# Tuning a minibinder against TsaE

The starting design was a helical, 77-residue minibinder that rested mainly its first two helices against the tRNA threonylcarbamoyladenosine biosynthesis protein TsaE. However plausible they look, all structures and binding effects here were computed, not measured.

Target sequence: MHLEILSESPGMTIELGKNFSKILTGGDIIIFSGELGGGKTTFISGLAGGLGVRENLSSPSFTILNQYQAGKLKLVHIDFYRLDGIDEFDNIGLDDHIYDSSSVICIEWGEKIQEYIKKDYLNICFNYIIEDGDSINKRIITFNSSNSYWDKKLAKLKKVLARVDIKYI

Starting binder: SERERRVELRKARILKATKGMAEKDRHLIMKVFEYQALAKDISSESFERFMKEVRKAKAEGVKDIDALLEKLKSILQ

The predicted pose of the binder on its target:
Amino acid sequence: MHLEILSESPGMTIELGKNFSKILTGGDIIIFSGELGGGKTTFISGLAGGLGVRENLSSPSFTILNQYQAGKLKLVHIDFYRLDGIDEFDNIGLDDHIYDSSSVICIEWGEKIQEYIKKDYLNICFNYIIEDGDSINKRIITFNSSNSYWDKKLAKLKKVLARVDIKYI
Amino acid sequence: SERERRVELRKARILKATKGMAEKDRHLIMKVFEYQALAKDISSESFERFMKEVRKAKAEGVKDIDALLEKLKSILQ
Repeated sequence: MHLEILSESPGMTIELGKNFSKILTGGDIIIFSGELGGGKTTFISGLAGGLGVRENLSSPSFTILNQYQAGKLKLVHIDFYRLDGIDEFDNIGLDDHIYDSSSVICIEWGEKIQEYIKKDYLNICFNYIIEDGDSINKRIITFNSSNSYWDKKLAKLKKVLARVDIKYI
Repeated sequence: SERERRVELRKARILKATKGMAEKDRHLIMKVFEYQALAKDISSESFERFMKEVRKAKAEGVKDIDALLEKLKSILQ
């Protein structure tokens, strides 16, 4: 199953992240991909706010992994850009986080790790729109599921988005 | 909003200025900007100093990415 959303602005991207957080539960894994500057950070800030994270987010690009308390859940934000080899994953305790039922895991640059994740995950891809006019603020945000678990969660997301008048293709 | 548009225009300038650099370096430079822009409205003076350092790093070649990122972060604080 996939959903494609035209985001008209950074504010809409934040709101989309906040509404997406409403369908998240412990153990959920999301892999973020797409163009640089394309809205991943903006979306994740909305997601974190929706989960109840009160701290300002810090870049995980310096620390590889950041953790935030989100009520009864823990938001784990991982960025693999700094890693040169897959063997370093044991040093950060990746398996401990992936199999922690209290954690929601957001992974950037996850192409290096996809084959090692044995749980169902969702892909969210961010792309610029190449059009005339006011396209600087616009993005195409694509939710891609290849499993029944995330197909059901995306069906719930459709209902959440309809209530706040966010259109999808 | 005008602030949101300003942030997006600055991202576009960073993308152009870093074109041709290693993708890992481009990613890390953009992340420094994005997280600071979430936290506060960055002054034009600070942003132009940031851009000057990015252009210098591209022209000279990045030898120590961690030193560059710390300098860029300091400029935007």

The binder's helix 1 lay against the target's Pro10, Tyr128 and Arg139. Helix 2 ran from target Tyr81 and Arg82 past a serine-rich loop to Thr41 and Ser45, while helix 4 reached target Phe62. Each mutant was built on the running best, initially this design, and compared with it.

## E8A + K24R + L28T

The predicted outcome of E8A + K24R + L28T was a loss of binding. On helix 1, Ala8 gave up the salt bridge to target Arg139. On helix 2, Arg24 kept its bridge to target Asp84 but brought positive charge close to Arg82, and Thr28 lost leucine's packing against target Ser61 and Arg82. Any of these could have hurt.

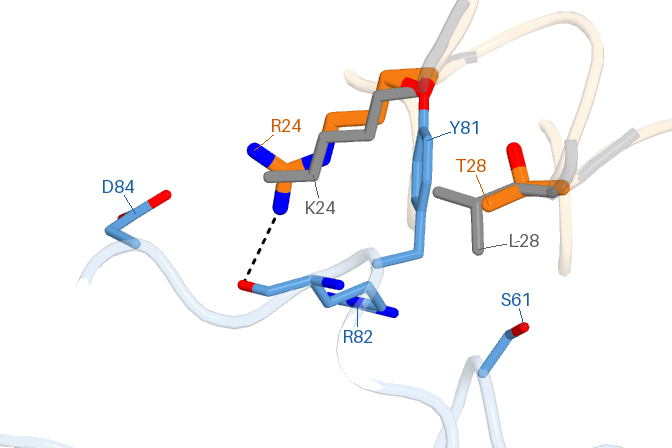
K24R and L28T, with old side chains in gray, new ones in orange, and target Ser61, Tyr81, Arg82 and Asp84 in blue. Each close-up shows one of several predicted models, with close polar atoms joined by dashes; the text follows the consensus of the predictions, so the two can differ.

## E8I + E34S

In the computational screen, E8I + E34S was predicted to weaken binding greatly. Glu8 had paired with target Arg139, and Glu34 on helix 2 had hydrogen-bonded to target Thr41. The mutant could not be placed reliably, so the explanation was only a guess: isoleucine cannot form a salt bridge, and serine may have been too short.

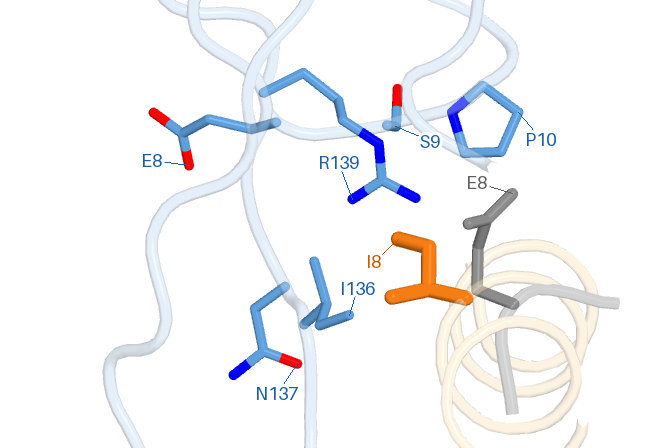
E8I beside target Pro10, Asn137 and Arg139.

## M30Q + L38S

With M30Q + L38S, modelled binding diminished sharply, and no dependable arrangement emerged. On helix 2, Met30 had covered target Leu36 and Gly37, while Leu38 had leaned on target Thr41 and Ser45. Making both side chains polar probably removed useful hydrophobic packing.

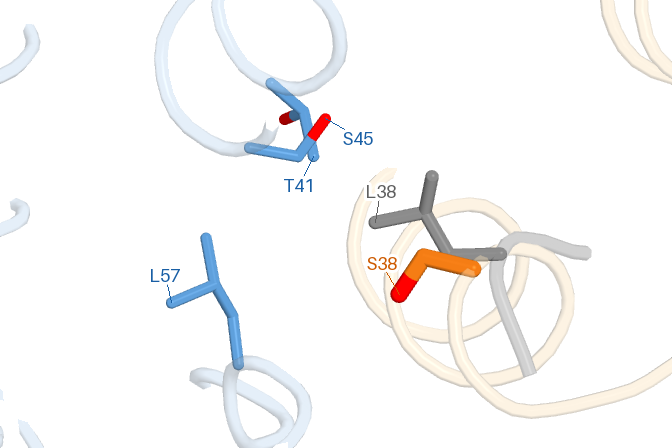
L38S near target Thr41, Ser45 and Leu57.

## E34R + E70A

When E34R + E70A was introduced, the predicted complex was far weaker and its geometry uncertain. Glu70 on helix 4 had made no lasting contact, so suspicion fell on position 34, where a longer, oppositely charged side chain replaced the partner of target Thr41. Neither substitution was tested alone.

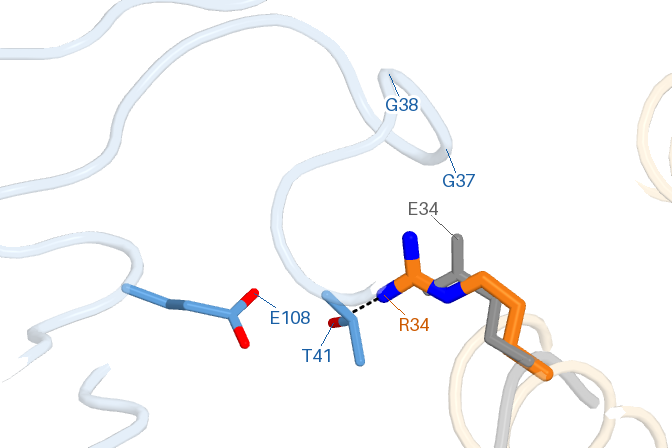
E34R among target Gly37, Gly38, Thr41 and Glu108.

## R5L + E8D

The computed result of R5L + E8D, both on helix 1, was weaker binding. Position 5 only grazed the target before and after. Asp8 kept the salt bridge to target Arg139 but no longer reached Asn137, hinting that length mattered as well as charge. Binder Lys16 gained a bridge to target Asp134, but binder Lys11 and His27 lost hydrogen bonds.

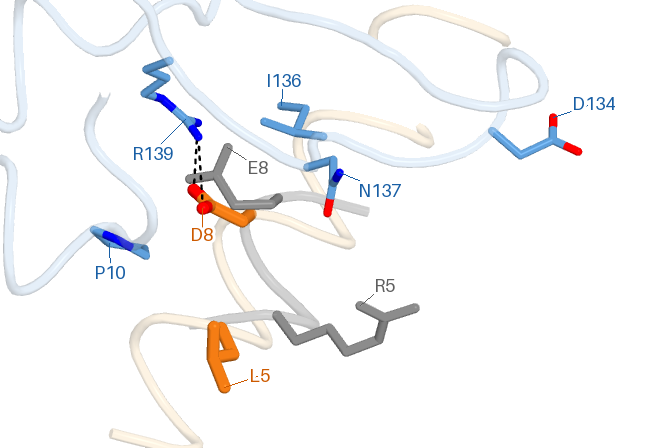
E8D and R5L with target Pro10, Asp134, Asn137 and Arg139.

## L28F + Y35R

L28F + Y35R was predicted to weaken binding substantially. On helix 2, Phe28 kept leucine's contacts and added target Tyr81. Tyr35, however, had spread across target Thr41 and the loop from Leu57 to Pro60, whereas Arg35 met only Ser58. A flexible, charged chain was probably a poor replacement for that broad ring.

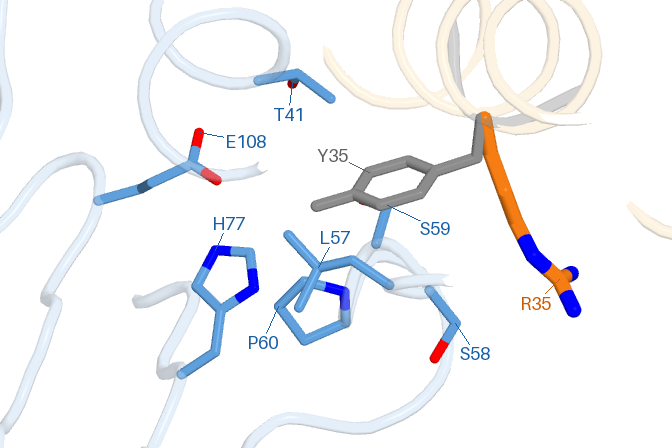
Y35R against target Thr41 and the Leu57 to Pro60 loop.

## L28F + K31Q

With L28F + K31Q, predicted binding was enhanced, and this mutant became the running best. Phe28 again reached target Tyr81. On the same helix, Lys31 had bonded to target Thr41 and Glu108; Gln31 instead hydrogen-bonded to target Ser59, Ser61 and Asp79. An amide both donates and accepts hydrogen bonds, which may have suited this polar patch. Binder Tyr35 also gained a bond to target His77. The credit could not be divided, but the result made Y35R the likelier culprit in the previous mutant.

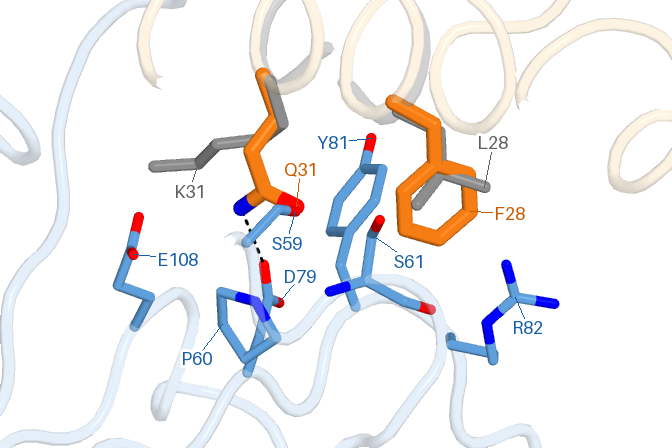
K31Q and L28F with target Ser59, Ser61, Asp79, Tyr81 and Glu108.

## R5L + K24W

Adding R5L + K24W made the modelled complex weaker. Position 5 stayed peripheral, while Trp24 traded lysine's salt bridge with target Asp84 for packing against Arg82. Binder Glu34 also lost its hydrogen bond to target Thr41, and binder Glu8 its contact with target Asn137, so the bulky ring may have shifted the fit.

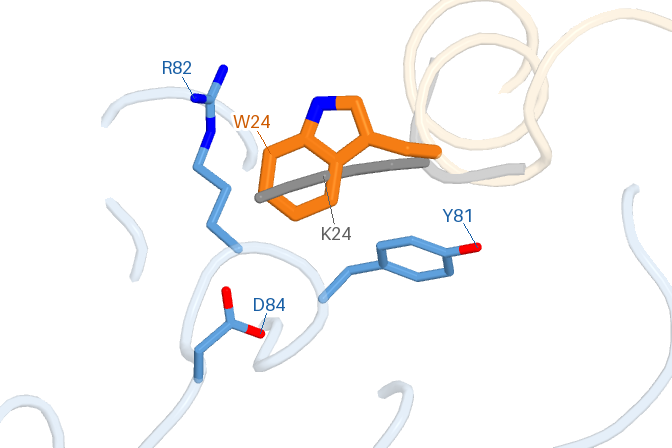
K24W beside target Tyr81, Arg82 and Asp84.

## H27L + L38S + K73L

The predicted outcome of H27L + L38S + K73L was a large loss of binding, with no trustworthy structure. His27 on helix 2 had hydrogen-bonded to target Asp79 and Trp109, which leucine's side chain cannot do. Ser38 again shrank the side chain facing target Thr41 and Ser45. Both were likelier causes than losing Lys73, which had no stable contact from helix 4.

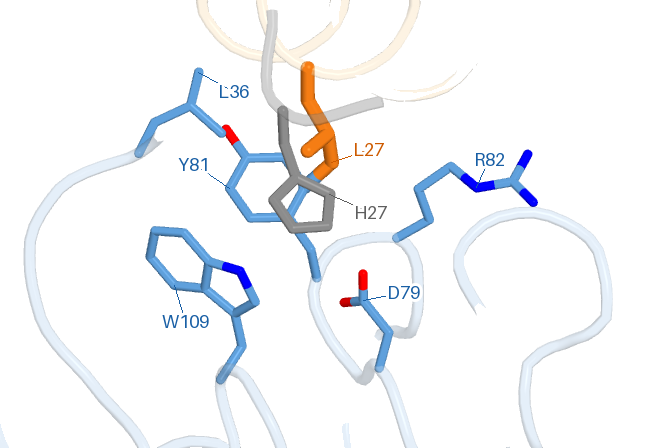
H27L among target Leu36, Asp79, Tyr81 and Trp109.

## E4K + E23P + K24L

In the screen, E4K + E23P + K24L was predicted to weaken binding severely. On helix 1, Lys4 still touched target Pro10 but lost glutamate's hydrogen bond to the Gly11 backbone. On helix 2, Pro23 and Leu24 made backbone hydrogen bonds to target Tyr81, while the bridge to Asp84 disappeared. These contacts hardly explained so large a drop, though proline may have strained the helix.

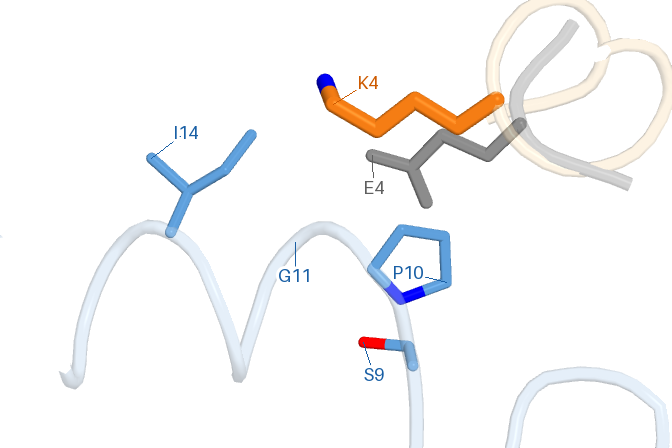
E4K near target Pro10, Gly11 and Ile14.

## Q31R + L38E

With Q31R + L38E, computed binding fell steeply, and the binder's placement was unresolved. Arginine may have been too large for glutamine's niche among target Ser59, Ser61 and Asp79. Glu38, meanwhile, put a charge where leucine had packed against target Thr41 and Ser45, and burying an unpaired charge is usually costly.

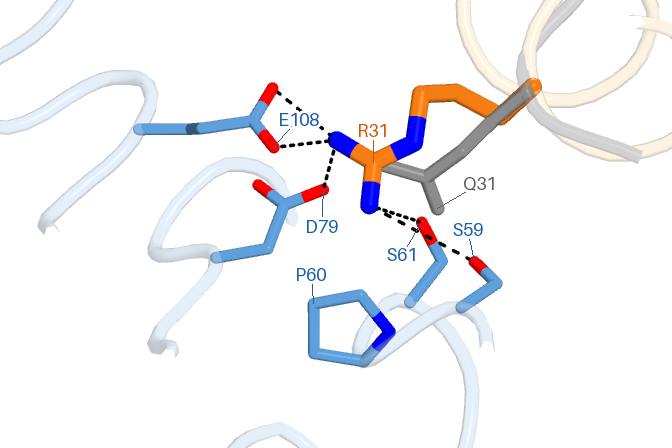
Q31R with target Ser59, Ser61, Asp79 and Glu108.

## K24L + Y35T + D66M

When K24L + Y35T + D66M was introduced, the predicted complex was much weaker. Thr35 retained only target Ser59 from tyrosine's wide footprint. Leu24 lost the salt bridge to target Asp84, and Met66 on helix 4 stayed against target Phe62 but lost the bridge to Arg82. Despite these other changes, the result fitted the idea that position 35 needed a large ring.

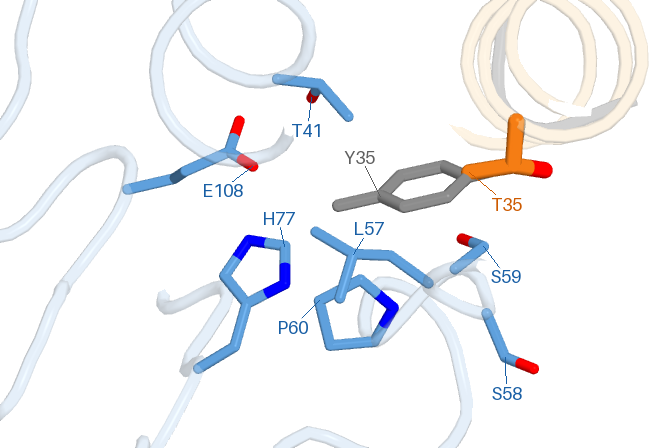
Y35T facing target Thr41, His77 and the Leu57 to Pro60 loop.

## E8R + R26N

The computed outcome of E8R + R26N was a major loss of binding, leaving no reliable model to inspect. Arg26 on helix 2 had merely brushed target Leu36. The more plausible problem was Arg8, which replaced the acidic partner of target Arg139 with another positive charge.

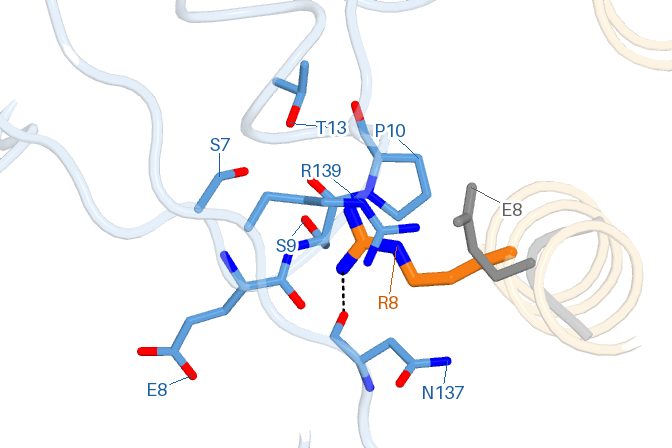
E8R near target Pro10, Asn137 and Arg139.

## L15F + R26W

L15F + R26W was predicted to weaken binding markedly, and the binder found no convincing position. Leu15 on helix 1 had nestled against target Leu36 and Tyr128, with binder Arg26 at the edge of that patch. Two large aromatic side chains may have overcrowded it, even though their hydrophobic character seemed suitable.

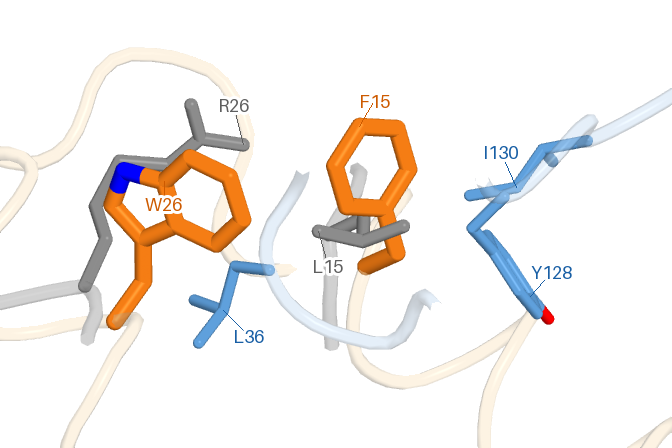
L15F and R26W around target Leu36, Tyr128 and Ile130.

## E4L + H27Y + S74K

With E4L + H27Y + S74K, modelled binding was enhanced, giving a new running best. Leu4 exchanged a hydrogen bond to target Gly11 for hydrophobic contact with Ile14, keeping Pro10. Tyr27 preserved histidine's contacts with target Asp79, Tyr81 and Trp109 and added a hydrogen bond to Ser61, probably through its longer reach. Position 74 on helix 4 made no lasting contact either way. Binder Lys24 lost its bridge to target Asp84, suggesting that this pairing was dispensable.

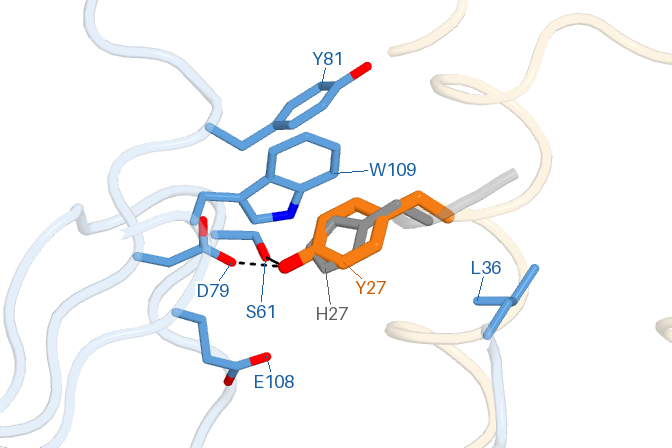
H27Y among target Ser61, Asp79, Tyr81 and Trp109.

## L4D + R26M + F28L

Introducing L4D + R26M + F28L made the predicted complex far weaker. The short, charged Asp4 lost target Ile14, and Leu28 held target Tyr81 but let go of Ser61 and Arg82. Met26, like arginine, only skimmed target Leu36. Reduced packing at binder positions 4 and 28 was the likely cause.

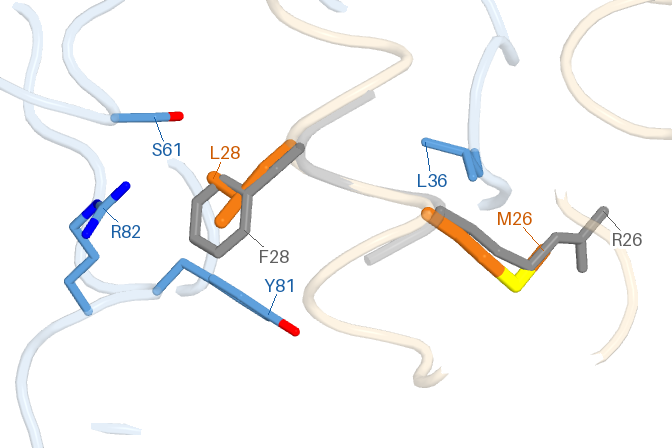
F28L and R26M with target Leu36, Ser61, Tyr81 and Arg82.

## R5E + Q36E

The predicted outcome of R5E + Q36E was a gain in binding, and both substitutions joined the running best. Glu5 on helix 1 only grazed target Pro10 and Asn137, and position 36 on helix 2 had no persistent contact before or after. The contacts did not explain the gain, although the added negative charge may have acted at longer range.

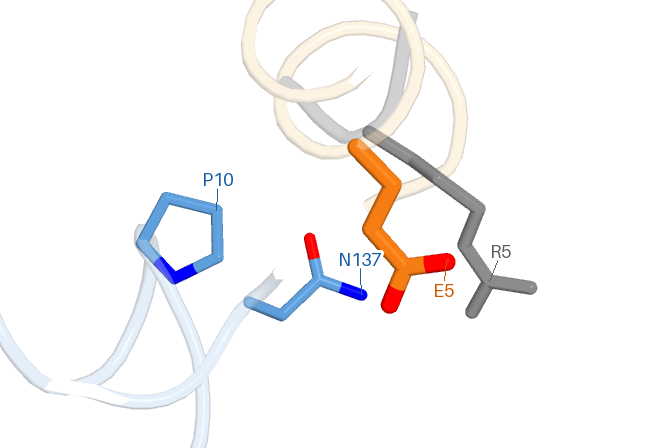
R5E near target Pro10 and Asn137.

## The overall best design

The best design carried E4L + R5E + H27Y + L28F + K31Q + Q36E + S74K. It was predicted to bind far better than the starting design, and its interface was modelled with confidence.

Final binder: SERLERVELRKARILKATKGMAEKDRYFIMQVFEYEALAKDISSESFERFMKEVRKAKAEGVKDIDALLEKLKKILQ

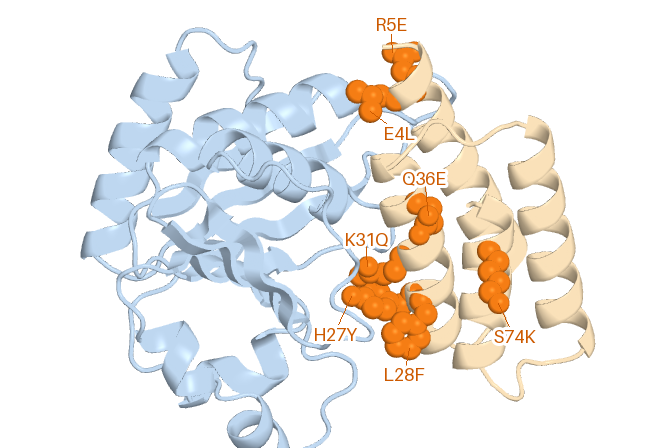
The final complex, with the target in pale blue, the binder in pale orange and the substituted side chains as orange spheres.

## What TsaE wanted from a binder

Because substitutions came in groups, these preferences are inferences. The predictions favored an interface carried by helix 2: a hydrogen-bonding ring, Tyr27, beside target Asp79 and Trp109; an aromatic Phe28 against target Tyr81 and Arg82; a neutral amide, Gln31, for target Ser59 and Ser61; and a broad Tyr35 across that same loop. Binder Met30, Glu34 and Leu38 completed this face.

On helix 1, they favored leucine at position 4 for target Pro10 and Ile14, glutamate at 8 for target Arg139, and leucine at 15 for target Leu36 and Tyr128. On helix 4, Asp66 paired with target Arg82 and Leu69 covered target Phe62.

The predictions argued against combinations that replaced binder Glu8, Glu34 or Tyr35, shrank position 28, made position 38 polar, or put bulky rings at positions 15 and 26.